# A nanobody against bacterial ribosomal protein L30

The starting design was a 118-residue nanobody, modelled against the bacterial 50S ribosomal protein L30. All structures and binding effects described here came from calculation rather than experiment.

Target: MPGIKVKLVSSRAARSKDQLATLKGLGLYKFGQERILPDNPSTLGMCEKLKHMVSWERVSEAPPASMTKARRSKKQEAQA

Starting nanobody: QVQLQESGGGLVQPGGSLRLSCAASGSVSLEDHAGWYRQVPGKERELVATILSDDDTNFADSARGRFTISRGNAKNTVYLQMNNLKPEDTAVYYCWSQGGRYGARVTWGQGTQVTVSS

Backbone model:
Amino acid sequence: MPGIKVKLVSSRAARSKDQLATLKGLGLYKFGQERILPDNPSTLGMCEKLKHMVSWERVSEAPPASMTKARRSKKQEAQA
Amino acid sequence: QVQLQESGGGLVQPGGSLRLSCAASGSVSLEDHAGWYRQVPGKERELVATILSDDDTNFADSARGRFTISRGNAKNTVYLQMNNLKPEDTAVYYCWSQGGRYGARVTWGQGTQVTVSS
């Protein structure tokens, strides 16, 4: 299932509580950060709300499933 | 075929400067959000600079103070001026653009190599 790649393309801080909460909902905290999220109305609604600071596109990459089924340590090792 | 074309890459000494150009053709435009990524093989790509639809410019911390971004007069060209280049700036630089305010589609260039060599 394809996902939506979202990117924070503005280095300005969001000004309203709603915008900050929406950025947090997208998992975007700093300039240039990207995430691949599920292609659903919630994701699209957040992107539209932040259209002046977020870029998005549909991509062939699937959004990450659960990081671990039985192997959470593998994820921690990759990050070290 | 190619809708964004980068140029201006090359080999430069530390402390040097390069100006990258991105030209849009066909139905692609650089009127909305546009910018530059770079990627070193084996590392995550990094968003370096953006110029937004209202001409606001934004930069990664690694580029701030050294790089500037601008649009050309015809709104189908974007430039990245890179000054005081460092070996860690060595990467393939990609232009990208986003069109529309809703249901955006992102277009990528083919990339241009920048090498900063001691």
């Amino acid at each position: 299932m394809p996902g939506i790649k979202v990117k924070l393309v503005s280095s300005r801080a969001a000004r309203s509580k709603d915008q900050l909460a929406t950025l947090k909902g997208l998992g975007l905290y700093k300039f240039g950060q990207e995430r691949i999220l599920p292609d659903n109305p919630s994701t699209l609604g957040m992107c539209e709300k932040l259209k002046h600071m977020v870029s998005w596109e549909r991509v062939s990459e699937a959004p990450p499933a659960s990081m671990t089924k039985a192997r959470r340590s593998k994820k921690q090792e990759a990050q070290a | 075929q190619v809708q964004l074309q980068e140029s201006g890459g090359g080999l430069v000494q530390p402390g040097g400067s390069l100006r990258l150009s991105c030209a849009a053709s066909g139905s692609v435009s650089l009127e909305d959000h546009a910018g530059w990524y770079r990627q070193v093989p084996g590392k995550e790509r990094e968003l370096v600079a953006t110029i937004l639809s209202d001409d606001d410019t934004n930069f990664a911390d690694s580029a701030r103070g050294r790089f500037t971004i601008s649009r050309g007069n015809a709104k189908n060209t974007v430039y990245l001026q890179m000054n005081n280049l460092k070996p860690e700036d060595t990467a393939v630089y990609y232009c990208w653009s986003q069109g529309g305010r809703y249901g955006a589609r992102v277009t990528w260039g083919q990339g241009t190599q920048v090498t900063v060599s001691s």

Numbering runs sequentially along each chain, not by an antibody scheme. The nanobody's CDR2 and neighboring framework covered target Val9 and Phe31, while CDR3 lay against target Ser55 and Glu57. In CDR1, His33 hydrogen-bonded to the backbone of target Lys51. Binder Arg45 and Asp56 formed salt bridges with target Glu34 and Arg12, respectively.

Each step made replacements in the baseline, the best nanobody up to that point.

## Step 1. Position 58

With p.Asn58Ser in CDR2, predicted affinity was essentially unchanged. Like asparagine, serine packed against target Ser10, Ser11 and Phe31 and hydrogen-bonded to the backbone and side chain of Ser11. A smaller polar group apparently did the same job, and the baseline stayed.

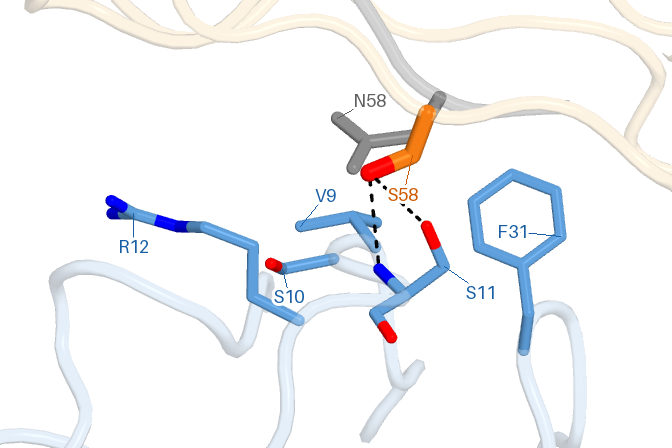
Binder p.Asn58Ser near target Ser10, Ser11 and Phe31, with the old side chain gray, the new one orange and target residues blue. Here and below, any dashes link polar atoms that lie close in one sampled model; only those that persist from model to model count as bonds in the text.

## Step 2. Positions 52 and 59

The CDR2 pair p.Leu52Phe + p.Phe59Ile brought a large predicted loss and was dropped. Leucine had rested on target Val9 and Ser10, while binder Phe59 had only grazed target Ser11 and Phe31. The variant could not be placed reliably, and this step alone could not separate the replacements.

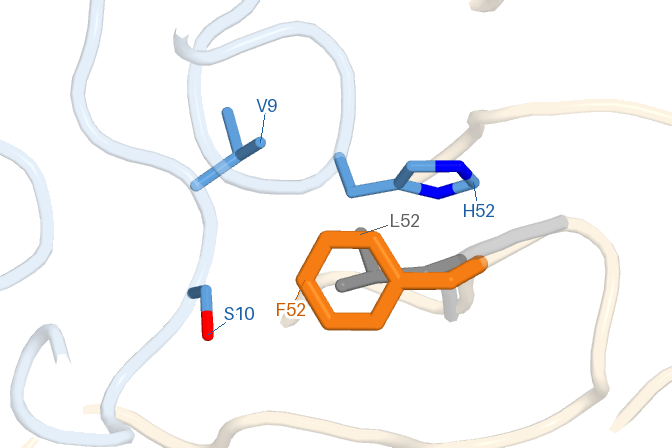
Binder p.Leu52Phe, overlaid on the earlier pose, near target Val9, Ser10 and His52.

## Step 3. Position 102

The calculation was indifferent to p.Tyr102Phe in CDR3. Tyrosine had brushed target Glu48 and Trp56, and phenylalanine brushed only Trp56. The hydroxyl seemed to contribute little in this design, which remained the baseline.

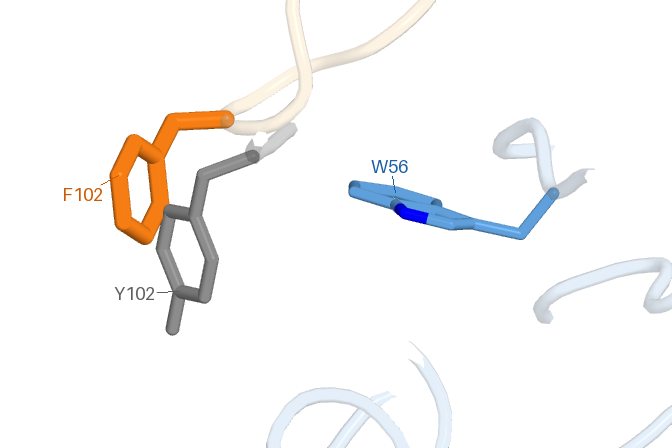
Binder p.Tyr102Phe beside target Trp56, with the old binder overlaid on the new pose.

## Step 4. Position 52

On its own, p.Leu52Phe made the nanobody much less likely to bind, by the model. Leucine's packing against target Val9 and Ser10 gave way to an uncertain pose. This CDR2 replacement was therefore sufficient for a loss like that of step 2, perhaps because a rigid ring was too bulky for the space. Leucine stayed.

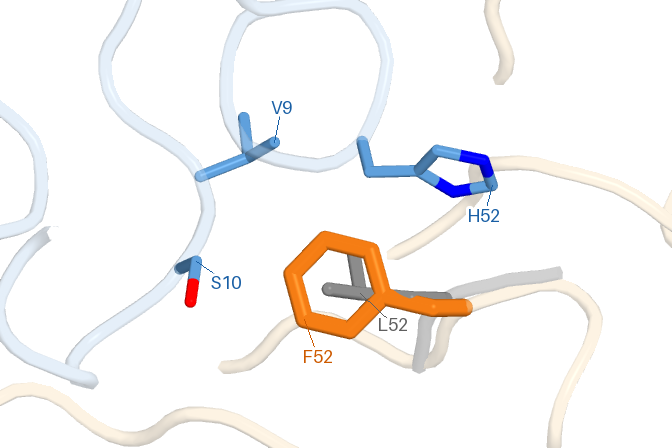
Binder p.Leu52Phe, superimposed on the earlier pose, with target Val9, Ser10 and His52.

## Step 5. Position 53

Predicted affinity decreased with p.Ser53Arg in CDR2, so it was set aside. Serine had made no lasting contact, and the arginine variant had no dependable pose. A long, positive side chain may have been awkward near target His52, but no lost serine contact explained the result.

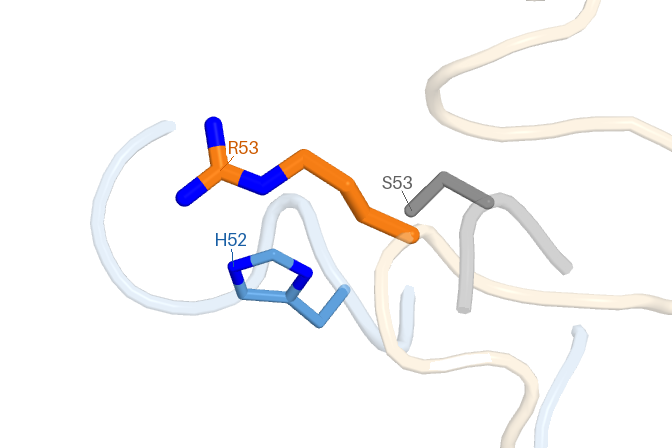
Binder p.Ser53Arg near target His52.

## Step 6. Position 33

The CDR1 replacement p.His33Gln was disfavored by the calculation. Histidine had hydrogen-bonded to the backbone of target Lys51. Glutamine can also donate hydrogen bonds, but its variant found no convincing pose, suggesting that being a donor was not enough. Histidine was retained.

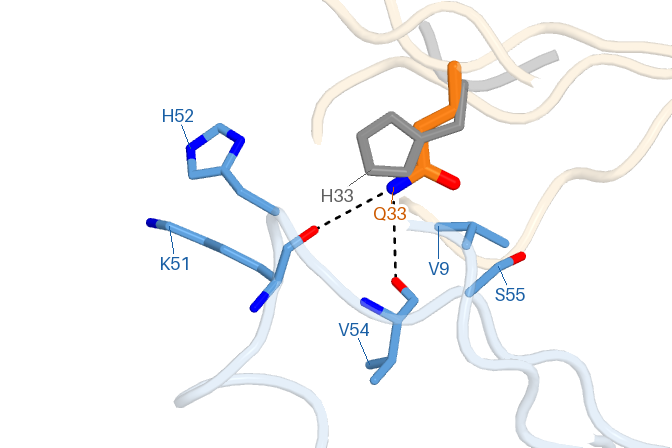
Binder p.His33Gln with target Val9, Lys51, His52, Val54 and Ser55.

## Step 7. Position 102

After p.Tyr102Asp, predicted affinity was far lower. The light CDR3 contacts with target Glu48 and Trp56 gave way to an unreliable pose. Since phenylalanine had been tolerated, the likely problem was losing the ring, bringing a negative charge near Glu48, or both. Tyrosine stayed.

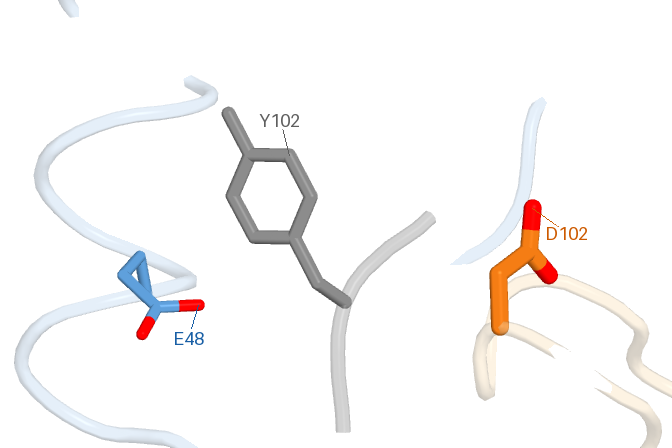
Binder p.Tyr102Asp, overlaid on the earlier pose, near target Glu48.

## Step 8. Position 53

For p.Ser53Val, predicted affinity held level, as did the baseline. Neither side chain engaged the target consistently. This CDR2 position evidently accepted small, uncharged residues, which pointed to arginine's length or charge as the trouble in step 5.

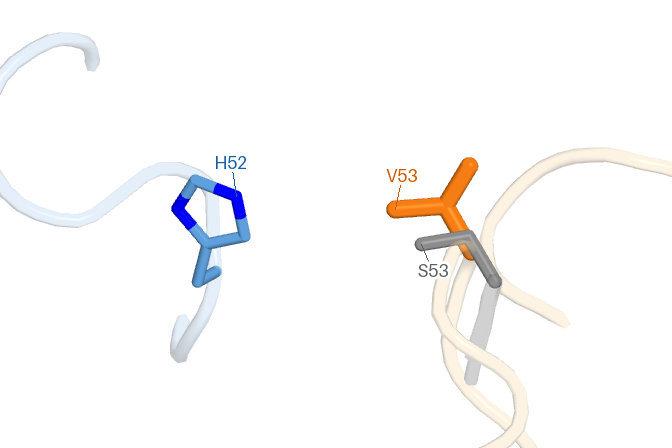
Binder p.Ser53Val near target His52.

## Step 9. Positions 33 and 104

Combining p.His33Lys + p.Ala104Pro, in CDR1 and CDR3, gave neither a predicted gain nor a loss. Lysine preserved the hydrogen bond to the backbone of target Lys51 and added packing against target His52 and Val54. Proline settled against target Trp56, where alanine had only skimmed Trp56 and Glu57. However, binder Leu52 lost its packing on target Val9, possibly offsetting these additions. The pair was not kept.

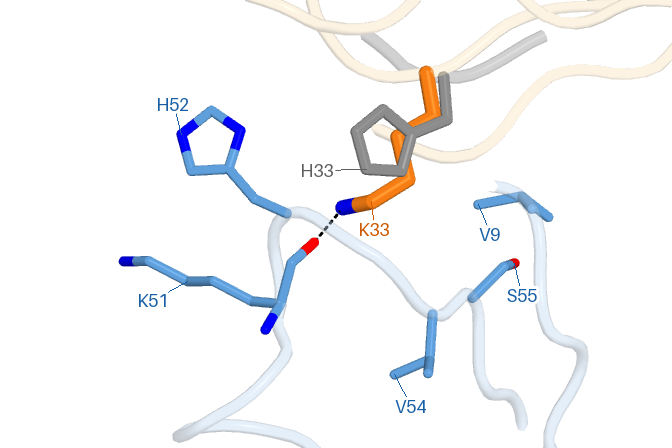
Binder p.His33Lys with target Val9, Lys51, His52, Val54 and Ser55.

## Step 10. Position 106

Predicted affinity increased with p.Val106Ser in CDR3. Valine had simply leaned on target Glu57, whereas serine hydrogen-bonded to it through both backbone and side chain. A hydroxyl plausibly suited the charged glutamate better than a hydrocarbon did. Although binder Gln98 stopped packing against target Ser55, this variant became the baseline.

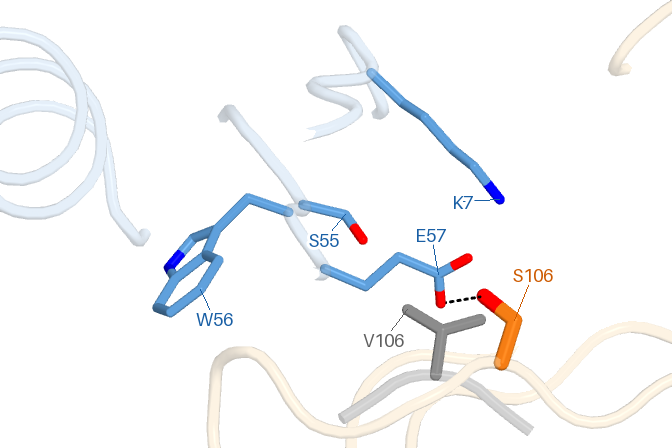
Binder p.Val106Ser with target Lys7, Ser55, Trp56 and Glu57.

## Step 11. Position 100

The CDR3 replacement p.Gly100Gln left predicted affinity about where it was. Glycine had no regular partner, and glutamine merely grazed target Lys51. Elsewhere, binder Asp56 gained packing against target Arg12. These small adjustments did not displace the baseline.

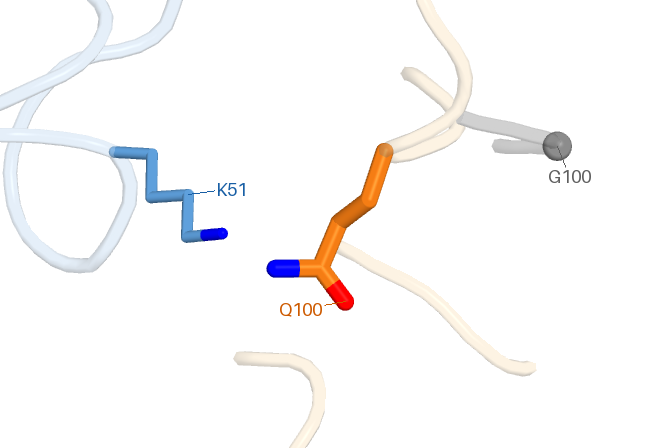
Binder p.Gly100Gln near target Lys51, with the old binder overlaid on the new pose.

## Step 12. Position 103

With p.Gly103Ser in CDR3, the nanobody was about as likely to bind, by the model. Glycine had lightly touched target Trp56 and Glu57, while serine made no sustained contact. Binder His33, Gln98 and Ala104 gained packing against target His52, Ser55 and Trp56, respectively, yet this brought no net benefit. Glycine remained.

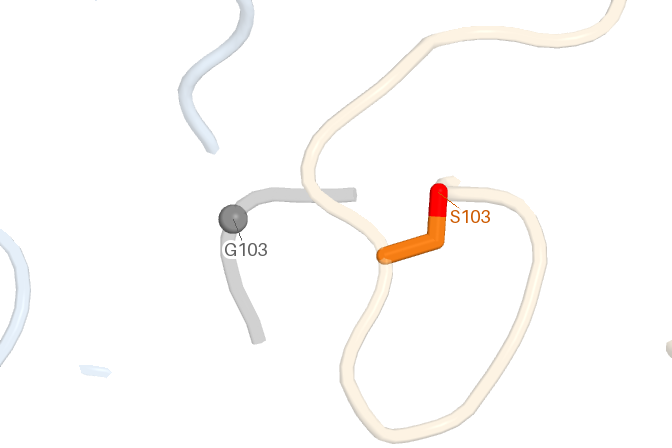
Binder p.Gly103Ser, with the old binder overlaid on the new pose and no target residue close enough to draw.

## Step 13. Positions 33 and 104

On the Ser106 baseline, p.His33Lys + p.Ala104Pro made no appreciable predicted difference. Histidine's contacts had been faint in this baseline, whereas lysine packed against target Val9 and Ser55 and hydrogen-bonded to the backbone of target Lys51. Proline again firmed up the contact with target Trp56. Meanwhile, binder Tyr37 switched its hydrogen bond from target Glu34 to Lys7, and binder Gln98 lost its bond to target Ser55. The pair seemed to trade contacts and was left out.

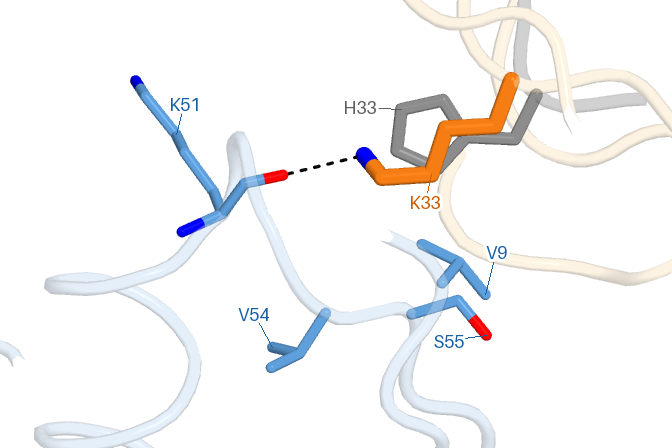
Binder p.His33Lys with target Val9, Lys51, Val54 and Ser55.

## Step 14. Positions 34 and 101

Together, p.Ala34Thr + p.Arg101Tyr, in CDR1 and CDR3, produced a predicted gain. Neither position contacted the target steadily before or after, although binder Gln98 recovered its packing against target Ser55. The effect may have been indirect, through loop shape or the removal of a positive charge, and neither replacement could be credited alone. Both entered the baseline.

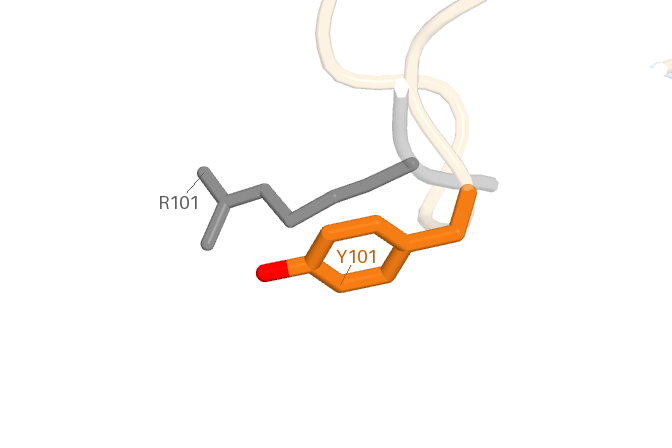
Binder p.Arg101Tyr, with no target residue close enough to draw.

## Step 15. Position 106

The reversal p.Ser106Val was strongly disfavored by the calculation. Valine kept the backbone hydrogen bond to target Glu57 but exchanged the side-chain bond for packing. A regained salt bridge between binder Arg45 and target Glu34 did not compensate. Together with step 10, this suggested that the hydroxyl itself mattered, and serine stayed.

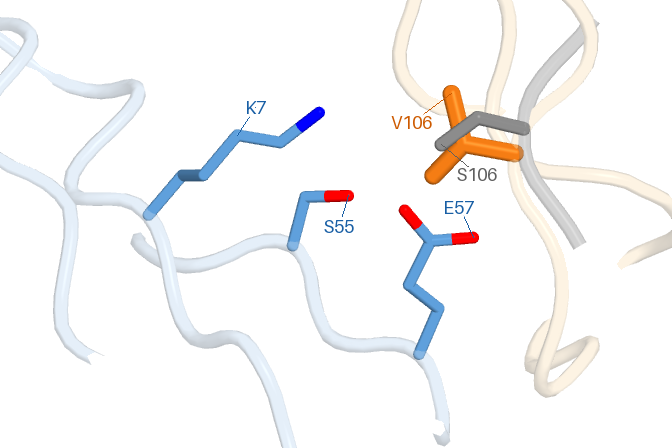
Binder p.Ser106Val with target Lys7, Ser55 and Glu57.

## Step 16. Position 50

Predicted affinity decreased sharply with p.Thr50Met in CDR2. Methionine still packed against target Val9 and Phe31 but lacked threonine's hydrogen bond to the Val9 backbone. Binder Tyr37 also lost its bond to target Glu34, and binder Trp96 its packing on Val9. The longer side chain probably disturbed its neighbors while removing a polar anchor. Threonine was retained.

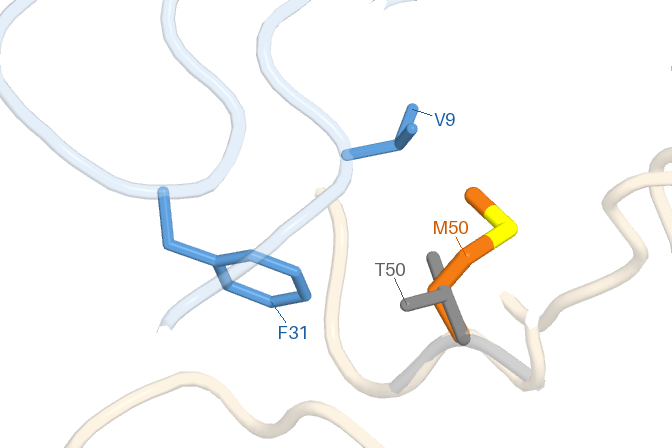
Binder p.Thr50Met with target Val9 and Phe31.

## Step 17. Position 100

On the baseline carrying Thr34 and Tyr101, p.Gly100Gln gave a higher predicted affinity and was adopted. Neither glycine nor glutamine held a target contact. However, binder Tyr102 gained a hydrogen bond to the backbone of target Val54, binder Tyr37 gained one to target Lys7, and binder His33 packed against target Ser55. Replacing flexible glycine may have steadied CDR3. Given the neutral result in step 11, any such effect apparently depended on the replacements from step 14.

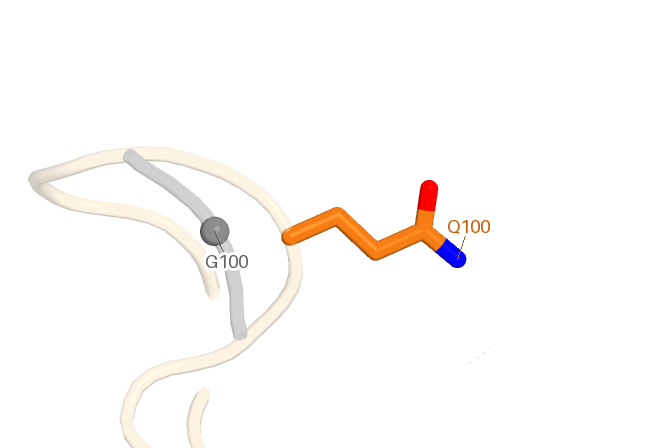
Binder p.Gly100Gln, with no target residue near enough to show.

## The final design

The best design carried p.Ala34Thr + p.Gly100Gln + p.Arg101Tyr + p.Val106Ser. Its predicted affinity was far higher than at the start, although confidence in the modelled interface was only moderate.

Final nanobody: QVQLQESGGGLVQPGGSLRLSCAASGSVSLEDHTGWYRQVPGKERELVATILSDDDTNFADSARGRFTISRGNAKNTVYLQMNNLKPEDTAVYYCWSQGQYYGARSTWGQGTQVTVSS

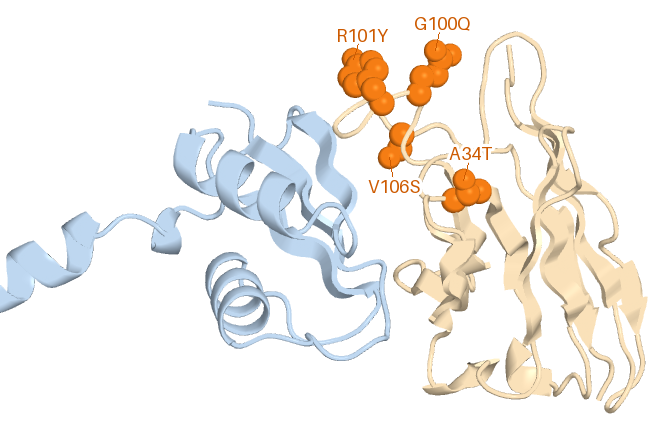
The whole final complex, with the target pale blue, the binder pale orange and side chains that differ from the start as orange spheres.

## What the predictions favored

Target Val9 and Phe31 formed a hydrophobic patch, covered by binder Leu47, Thr50, Leu52, Ala60 and Trp96. Here the predictions favored a short hydrogen-bonding side chain at binder position 50 and leucine at 52. Beside the patch, target Ser11 accepted asparagine or serine at binder position 58.

Along the target's Lys51 to Glu57 stretch, the calculation favored a small hydroxyl at binder position 106 and an aromatic ring at 102. The final Tyr102 packed against target Cys47, Lys51, Val54 and Trp56 and hydrogen-bonded to the Cys47 and Val54 backbones. Histidine suited binder position 33, as did lysine when accompanied by Pro104. Binder Tyr37, Asp56 and Gln98 supplied further polar contacts but were never varied. Away from direct contact, Thr34 and Tyr101 were favored as a pair, and Gln100 in their company.

The predictions argued against giving the binder methionine at 50, phenylalanine at 52, arginine at 53, glutamine at 33, aspartate at 102 or valine at 106.